The target is MshA, an MSHA biogenesis protein from Vibrio.

Target sequence: SLQGLKGAMQGAAGIVYGKAAIDGKDSISDRSATINLGSNNVVKLMNGYPQGNEDGIAKAVSGLEDDWSAVSGSGGTNATSISYSFKGYTSATTEKCSVSYTMVASASEPTIIVNKCN

Starting minibinder sequence: SSEEEREREALEAAARAFRRRLRALLGSASSPAEREEIRRKLKERYDNIHAKNDVDEFRAEIKAVREVKEELRR

Structure prediction before any mutation:
């Protein structure tokens, strides 16, 4: 469910933040910081949290792309926001029937929003 | 189901509690050297956490933060 994906993102982002903080990477906002979650699963960070793109939150949530697809017009290299919908649901937008993960350099934590389908 | 909702709420609460306590501990450092010592003590404890799910992971991490805070008070 969309609420389930939000929960998964919250958990994954929190775990990444804890590991980043003990490595001293919780205040790096120039996009240079990464954390390896094991097996060469490298997550790009913003202030210790996954970036809002395919190199950040998508890498932090195990198996995300098995059931979810990035909504057209969201994400991309160095993007601050990415939205996901059920795989194959082409009517979703960044504001409808999706979950948006946003992490900007001025924020101390991510914003995760469920966009209702109706 | 209501059980799934409770699980999500528990995860959200644990993640928020962990973040709050961790930031408070790191923010309590009076110098960069003290902050680095706090990170080292936390890393030692984190390396020994073997939680089976995210909620238990956050709870173990909160315990580690509390233990390091207690060490610094002494």
């Amino acid at each position: 469910s969309l609420q389930g994906l939000k929960g998964a993102m919250q958990g994954a982002a929190g775990i990444v933040y804890g590991k980043a903080a003990i490595d001293g990477k919780d205040s790096i906002s120039d996009r240079s910081a990464t954390i390896n979650l094991g097996s060469n699963n490298v997550v790009k960070l913003m202030n210790g949290y996954p970036q809002g793109n395919e190199d950040g939150i998508a890498k932090a949530v195990s198996g995300l792309e098995d059931d979810w697809s990035a909504v057209s017009g969201s994400g991309g290299t160095n993007a601050t926001s990415i939205s996901y919908s059920f795989k194959g649901y082409t009517s979703a937008t960044t504001e409808k029937c999706s979950v948006s993960y946003t992490m900007v350099a001025s924020a101390s934590e991510p914003t995760i929003i469920v966009n209702k389908c109706n | 189901s209501s059980e799934e909702e409770r699980e999500r709420e528990a995860l959200e609460a644990a993640a928020r509690a962990f973040r709050r306590r961790l930031r408070a501990l790191l923010g309590s450092a009076s110098s960069p050297a003290e902050r680095e010592e706090i990170r080292r003590k936390l890393k030692e404890r984190y390396d020994n956490i073997h939680a089976k799910n995210d909620v238990d992971e956050f709870r173990a991490e909160i315990k580690a933060v509390r233990e390091v805070k207690e060490e610094l008070r002494r």

All structures and binding outcomes described here come from computation, and none has been measured.

## Variant 1: position 8

Replacing arginine 8 with lysine, in the binder's first helix, is predicted to be harmful. Arg8 rests against the target's Gln3, whereas with lysine the model cannot place the binder reliably. Both residues are positive, so arginine's longer reach or flat guanidinium group may be what matters.

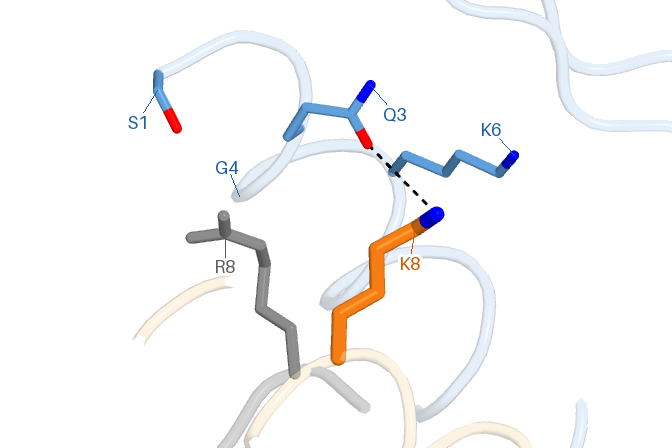
Arginine 8 to lysine near the target's Gln3 and Gly4, with the old side chain gray, the new one orange and target residues blue. Only one of the repeated predictions is pictured each time, with dashes for its possible hydrogen bonds; the description keeps to bonds found in a majority of the models.

## Variant 2: position 19

Changing arginine 19 to threonine, also in the first helix, gives a large predicted gain. Arg19 hydrogen-bonds to the target's Tyr49 and Ser108 and forms a salt bridge with Glu109. Thr19 keeps a hydrogen bond to Tyr49 and nestles against that residue, Gly14 and Tyr17.

The binder's Arg23 gives up its hydrogen bond to Tyr17 and takes over Arg19's former partners, while Ala15 and Arg16 meet the target's Gln10. Although a few other contacts lapse, the shorter side chain probably lets the helix sit more snugly. This variant becomes the parent sequence, the basis for further replacements and comparisons.

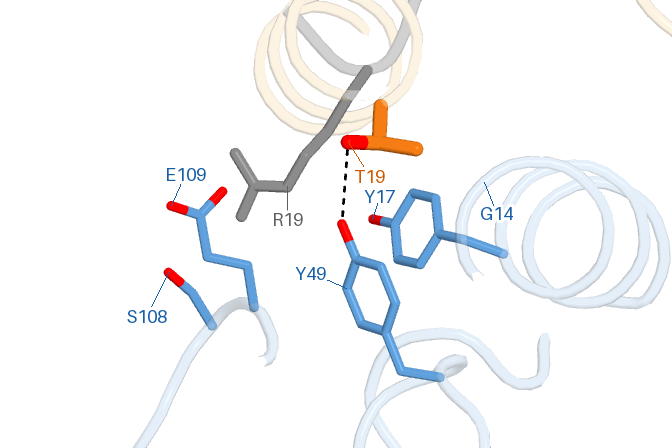
Arginine 19 to threonine, with the target's Gly14, Tyr17, Tyr49, Ser108 and Glu109.

## Variant 3: position 58

With phenylalanine 58 changed to tyrosine in the third helix, the design is a much poorer predicted binder. Phe58 covers the target's Gly11, Gly14 and Ile15. Tyrosine does too, and adds hydrogen bonds to the backbone of Gly11 and Ile15, but the binder's Thr19 loses Tyr49 and Arg23 loses Tyr17. Accommodating the hydroxyl may disturb the first helix, a reminder that new hydrogen bonds can carry a cost elsewhere.

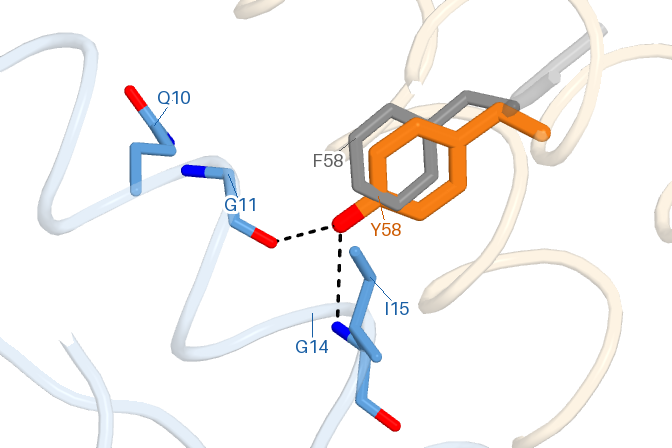
Phenylalanine 58 to tyrosine, with the target's Gly11, Gly14 and Ile15.

## Variant 4: position 18

Replacing phenylalanine 18 with asparagine in the first helix is predicted to impair binding severely. Phe18 lies over the target's Gly18, while Asn18 holds no lasting contact. Glycine has no side chain, so it leaves a shallow hollow that a broad ring can cover and a small amide presumably cannot. New contacts elsewhere, including a salt bridge from the binder's Glu57 to the target's Lys19, do not compensate.

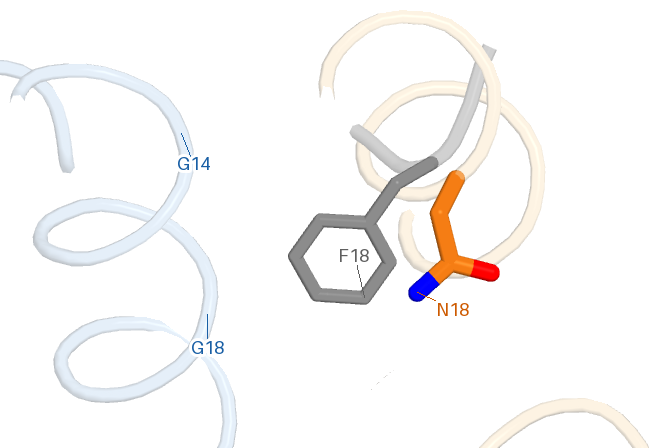
Phenylalanine 18 to asparagine, with the target's Gly14 and Gly18.

## Variant 5: position 52

Changing lysine 52 to glutamate, in a binder loop, makes binding far less likely by the model. Lys52 only grazes the target's Ile15, yet the variant has no dependable docking position. So faint a contact does not explain the result, though the charge reversal might unsettle the loop.

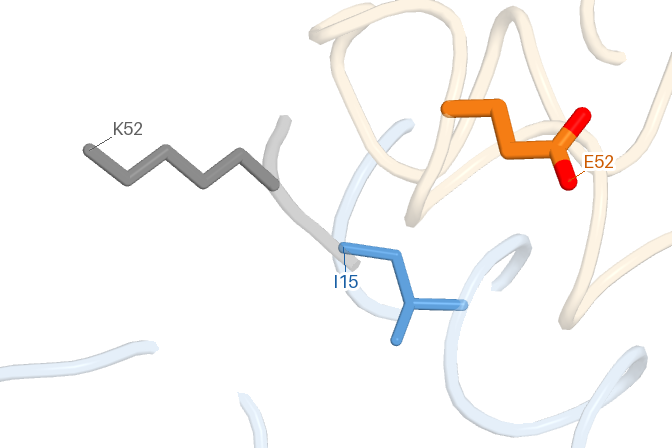
Lysine 52 to glutamate near the target's Ile15, with the variant overlaid on the parent's pose.

## Variant 6: position 22

A large predicted loss follows the replacement of leucine 22 with asparagine. From the first helix, Leu22 presses against the target's Tyr17 and Ala21; with asparagine, the arrangement of the complex becomes uncertain. An aromatic ring and a methyl group make natural partners for leucine, whereas an amide would probably shed water here without finding hydrogen bonds in return.

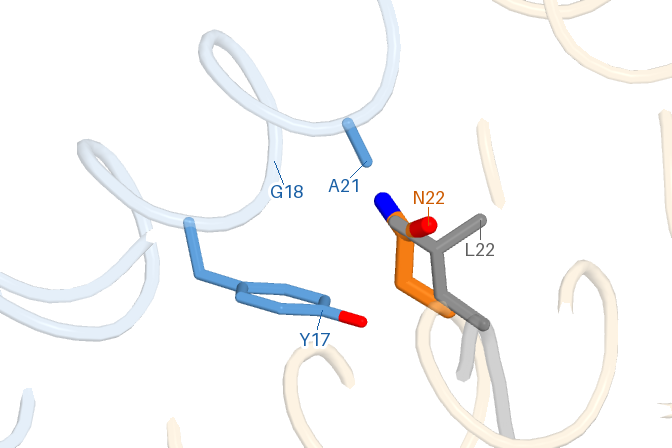
Leucine 22 to asparagine, with the target's Tyr17, Gly18 and Ala21.

## Variant 7: position 58

Changing phenylalanine 58 to histidine is predicted to be very harmful. The binder's Phe58 spans the target's Gly11, Gly14 and Ile15, but the histidine variant yields no trustworthy complex. Histidine keeps a flat ring, though a smaller and more polar one. Taken with tyrosine, this suggests that the patch prefers a ring free of polar atoms.

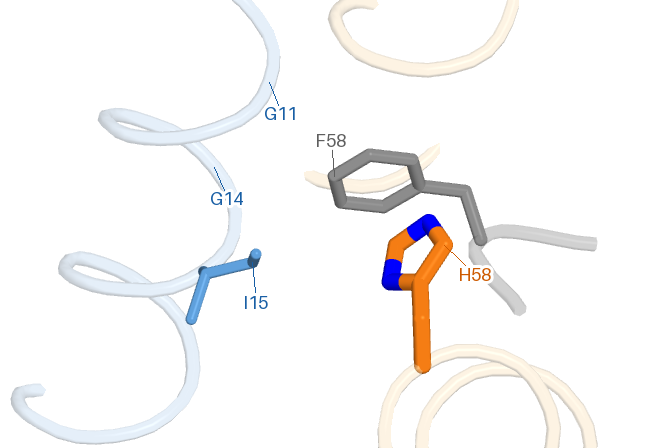
Phenylalanine 58 to histidine, overlaid on the parent's pose, with the target's Gly11, Gly14 and Ile15.

## Variant 8: position 23

Replacing arginine 23 with isoleucine in the first helix makes a far poorer predicted binder. Arg23 leans on the target's Tyr17 and Ser108, hydrogen-bonds to Tyr49 and the Ser108 backbone, and pairs with Glu109. Isoleucine retains only the Tyr17 contact. It can imitate the nonpolar stem of arginine but lacks the charged tip, which appears to tie the binder to the target's loops.

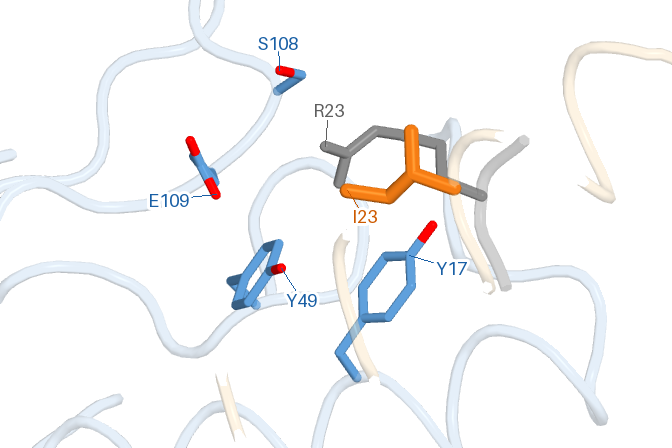
Arginine 23 to isoleucine, with the target's Tyr17, Tyr49, Ser108 and Glu109.

## Variant 9: position 15

The change of alanine 15 to valine in the first helix brings a large predicted loss. Both side chains touch the target's Gln10, but with valine the binder's Glu12 leaves Gly7, Arg16 trades Gln10 for a salt bridge with Glu109, and Thr19 leaves Gly14. Losses on both sides of the replacement suggest that valine's branch wedges the two helices apart.

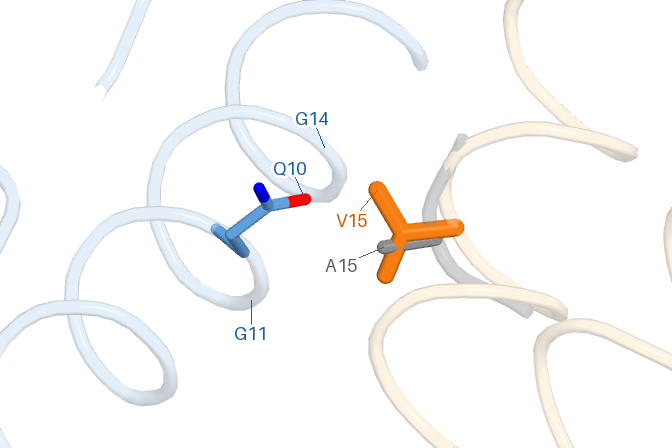
Alanine 15 to valine, with the target's Gln10, Gly11 and Gly14.

## Variant 10: position 8

With arginine 8 replaced by leucine, the design is much less likely to bind, by the model. Leu8 still meets the target's Gln3, but the binder shifts. Its second helix gains contacts through Leu42 and Tyr46, while in the first helix Arg16 loses the target's Gln10, Thr19 loses Gly14 and Arg20 loses its salt bridge with Glu109. Since neither lysine nor leucine serves, arginine's particular shape and polar tip may help keep this helix aligned.

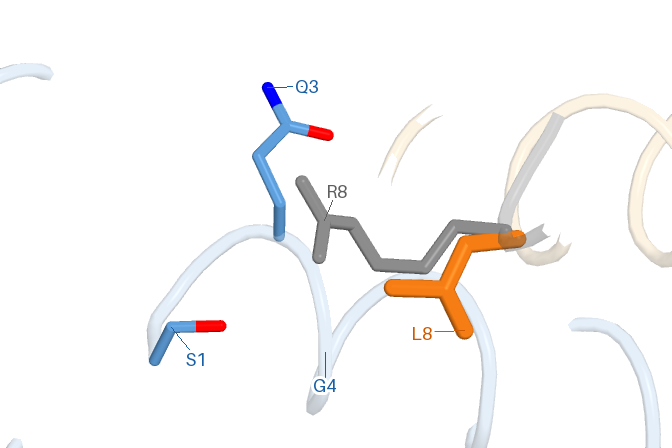
Arginine 8 to leucine, with the target's Ser1, Gln3 and Gly4.

## Variant 11: position 26

Changing leucine 26 to lysine in the first helix is predicted to impair binding greatly. Leu26 just brushes the target's Ala21 and Asp26, and with lysine the model finds no convincing placement, despite that nearby negative charge. These contacts explain little; the leucine may instead support the binder's own fold.

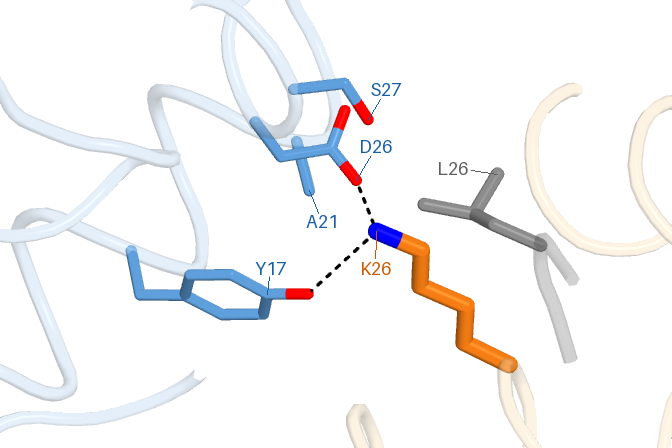
Leucine 26 to lysine, with the target's Tyr17, Ala21 and Asp26.

## Variant 12: position 15

Replacing alanine 15 with serine makes a better predicted binder. Ser15 keeps alanine's contact with the target's Gln10 and adds a hydrogen bond to its backbone, with no changes elsewhere. Unlike valine, serine seems small enough for the gap, and its hydroxyl can use the exposed main chain. The parent sequence now carries Ser15 and Thr19.

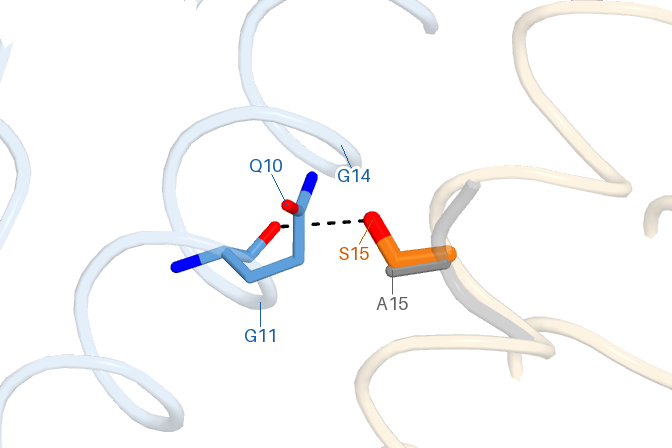
Alanine 15 to serine, with the target's Gln10, Gly11 and Gly14.

## Variant 13: position 53

The replacement of asparagine 53 with aspartate, in a binder loop, is predicted to be strongly harmful. Neither residue touches the target consistently, so the effect looks indirect. A few contacts appear elsewhere, but the binder's Phe58 loses the target's Gly11 and Gly14. The added negative charge may alter the loop and so reposition the third helix.

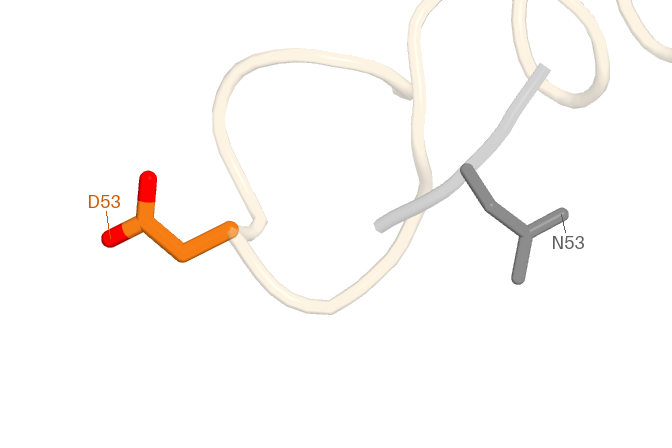
Asparagine 53 to aspartate, with the parent overlaid on the new pose and no target residue near enough to draw.

## Variant 14: position 58

Changing phenylalanine 58 to asparagine leaves the design far less likely to bind, by the model. Where the binder's Phe58 covers the target's Gly11, Gly14 and Ile15, asparagine gives no reliable complex. It is both smaller and more polar, so it probably leaves this patch poorly covered.

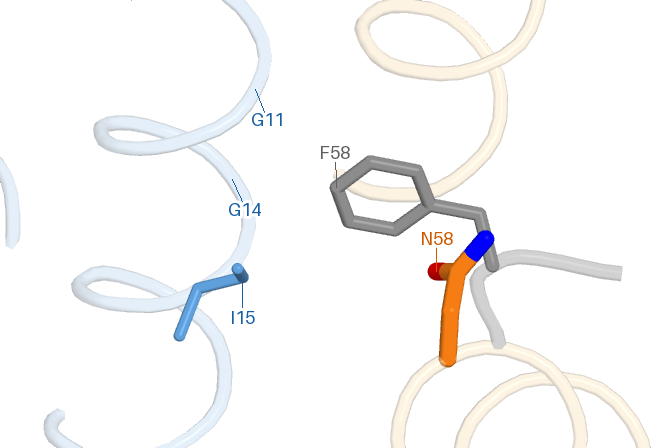
Phenylalanine 58 to asparagine, overlaid on the parent's pose, with the target's Gly11, Gly14 and Ile15.

## Variant 15: position 12

Replacing glutamate 12 with phenylalanine in the first helix is a predicted loss. Glu12 lies along the target's Lys6, Gly7 and Gln10 and forms a salt bridge with Lys6. Phe12 still touches Lys6 and Gln10 but gives up Gly7 and the salt bridge, and the binder's Arg8 moves from Gln3 to Gly4. Among these polar neighbors, a complementary charge seems worth more than nonpolar bulk.

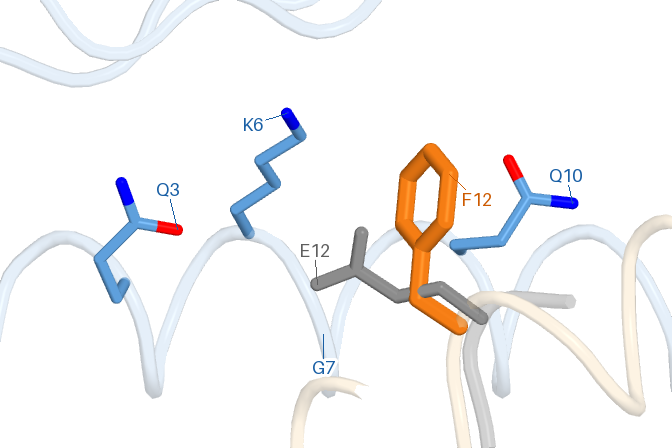
Glutamate 12 to phenylalanine, with the target's Lys6, Gly7 and Gln10.

## Variant 16: position 61

Changing glutamate 61 to arginine in the third helix is predicted to improve binding. Glu61 has no persistent target contact, and Arg61 only skims the target's Gly18, while the binder's Leu11 gains a contact with Gly11. These small differences do not clearly explain the gain, which might reflect the altered charge or a subtle settling of the helices. Arg61 joins Ser15 and Thr19 in the parent sequence.

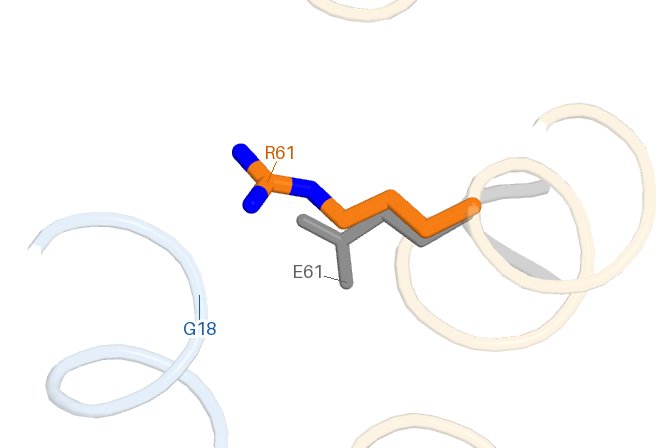
Glutamate 61 to arginine, with the target's Gly18.

## Variant 17: position 58

With phenylalanine 58 changed to isoleucine, the design is a much poorer predicted binder. Ile58 keeps the contact with the target's Ile15 but misses Gly11 and Gly14. The binder's Phe18 picks up Gly14, yet Arg8 loses a hydrogen bond to Gln3 and Arg23 loses Tyr17. Being nonpolar is apparently not enough: together, the replacements here point to a need for a broad, flat and nonpolar face.

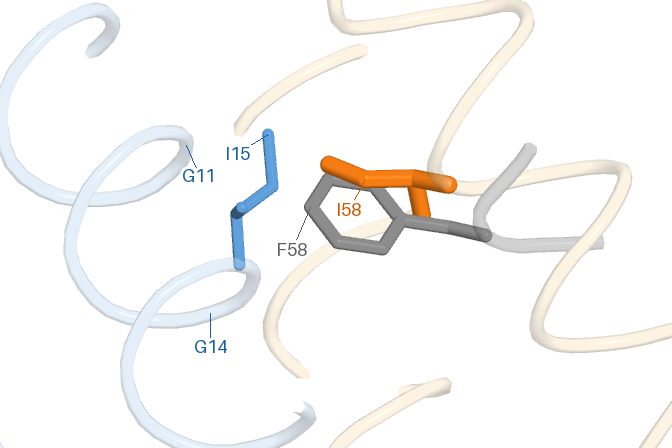
Phenylalanine 58 to isoleucine, with the target's Gly11, Gly14 and Ile15.

## Variant 18: position 19

Replacing threonine 19 with glutamate produces a large predicted loss. Glu19 keeps threonine's contacts with the target's Gly14 and Tyr49 and adds a hydrogen bond to Gln10, but it leaves Tyr17 and brings a negative charge close to Glu109. The binder's Arg20 also loses its salt bridge with Glu109, and Arg23 loses Tyr17. Repulsion probably contributes, and since arginine also fares worse than threonine, the site seems to suit a compact, neutral residue.

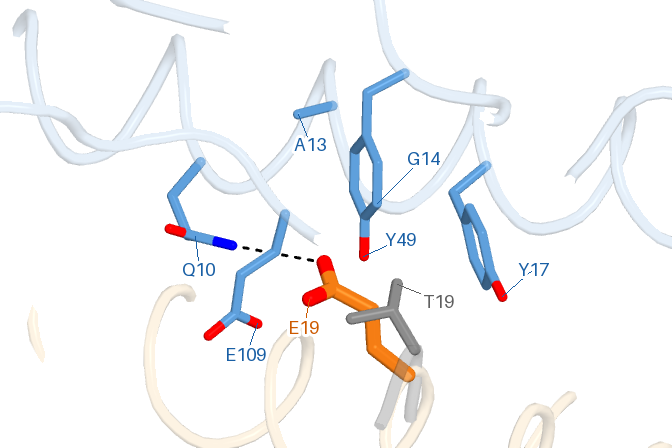
Threonine 19 to glutamate, with the target's Gln10, Gly14, Tyr17, Tyr49 and Glu109.

## What the target wants

The best design combines alanine 15 to serine, arginine 19 to threonine and glutamate 61 to arginine. It is a far better predicted binder than the starting design, and its interface is modelled with confidence.

Final sequence: SSEEEREREALEAASRAFTRRLRALLGSASSPAEREEIRRKLKERYDNIHAKNDVDEFRARIKAVREVKEELRR

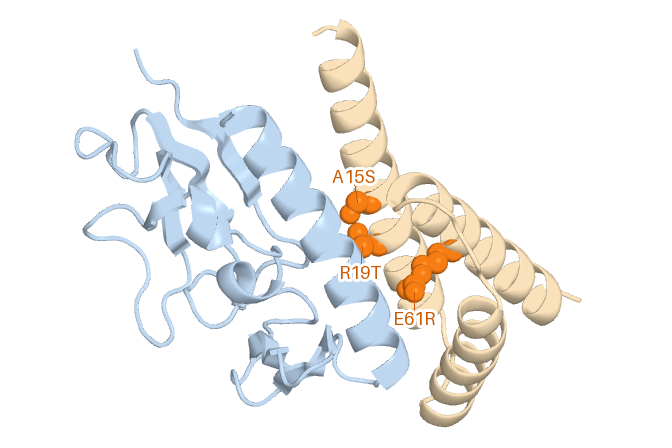
The final complex, with the target pale blue, the binder pale orange and the replaced side chains as orange spheres.

The predictions favor a close fit along the target's glycine-rich helix. The binder's Phe58 covers Gly11, Gly14 and Ile15, Phe18 covers Gly18, and Leu22 meets Tyr17 and Ala21. These sites call for nonpolar side chains, with a phenyl ring preferred at 58. Binder positions 15 and 19 do best with small hydroxyl-bearing residues, serine bonding to the target's Gln10 backbone and threonine to Tyr49.

Around this center, the model favors long polar side chains with matching partners: the binder's Arg8 with the target's Gln3, Glu12 with Lys6, and Arg23 with Tyr49, Ser108 and Glu109. The binder's Arg20 also pairs with Glu109, and in the second helix Arg39 pairs with Asp26 while Lys43 and Tyr46 rest on Ile22, though no variant tests these positions. Arginine is preferred to glutamate at 61, for unclear reasons.

The predictions argue against branching at binder position 15, long charged residues at 19, and polar replacements at 18, 22 and 58. They also favor keeping the binder's Leu26, Lys52 and Asn53, where new charges bring large predicted losses despite little direct contact with the target.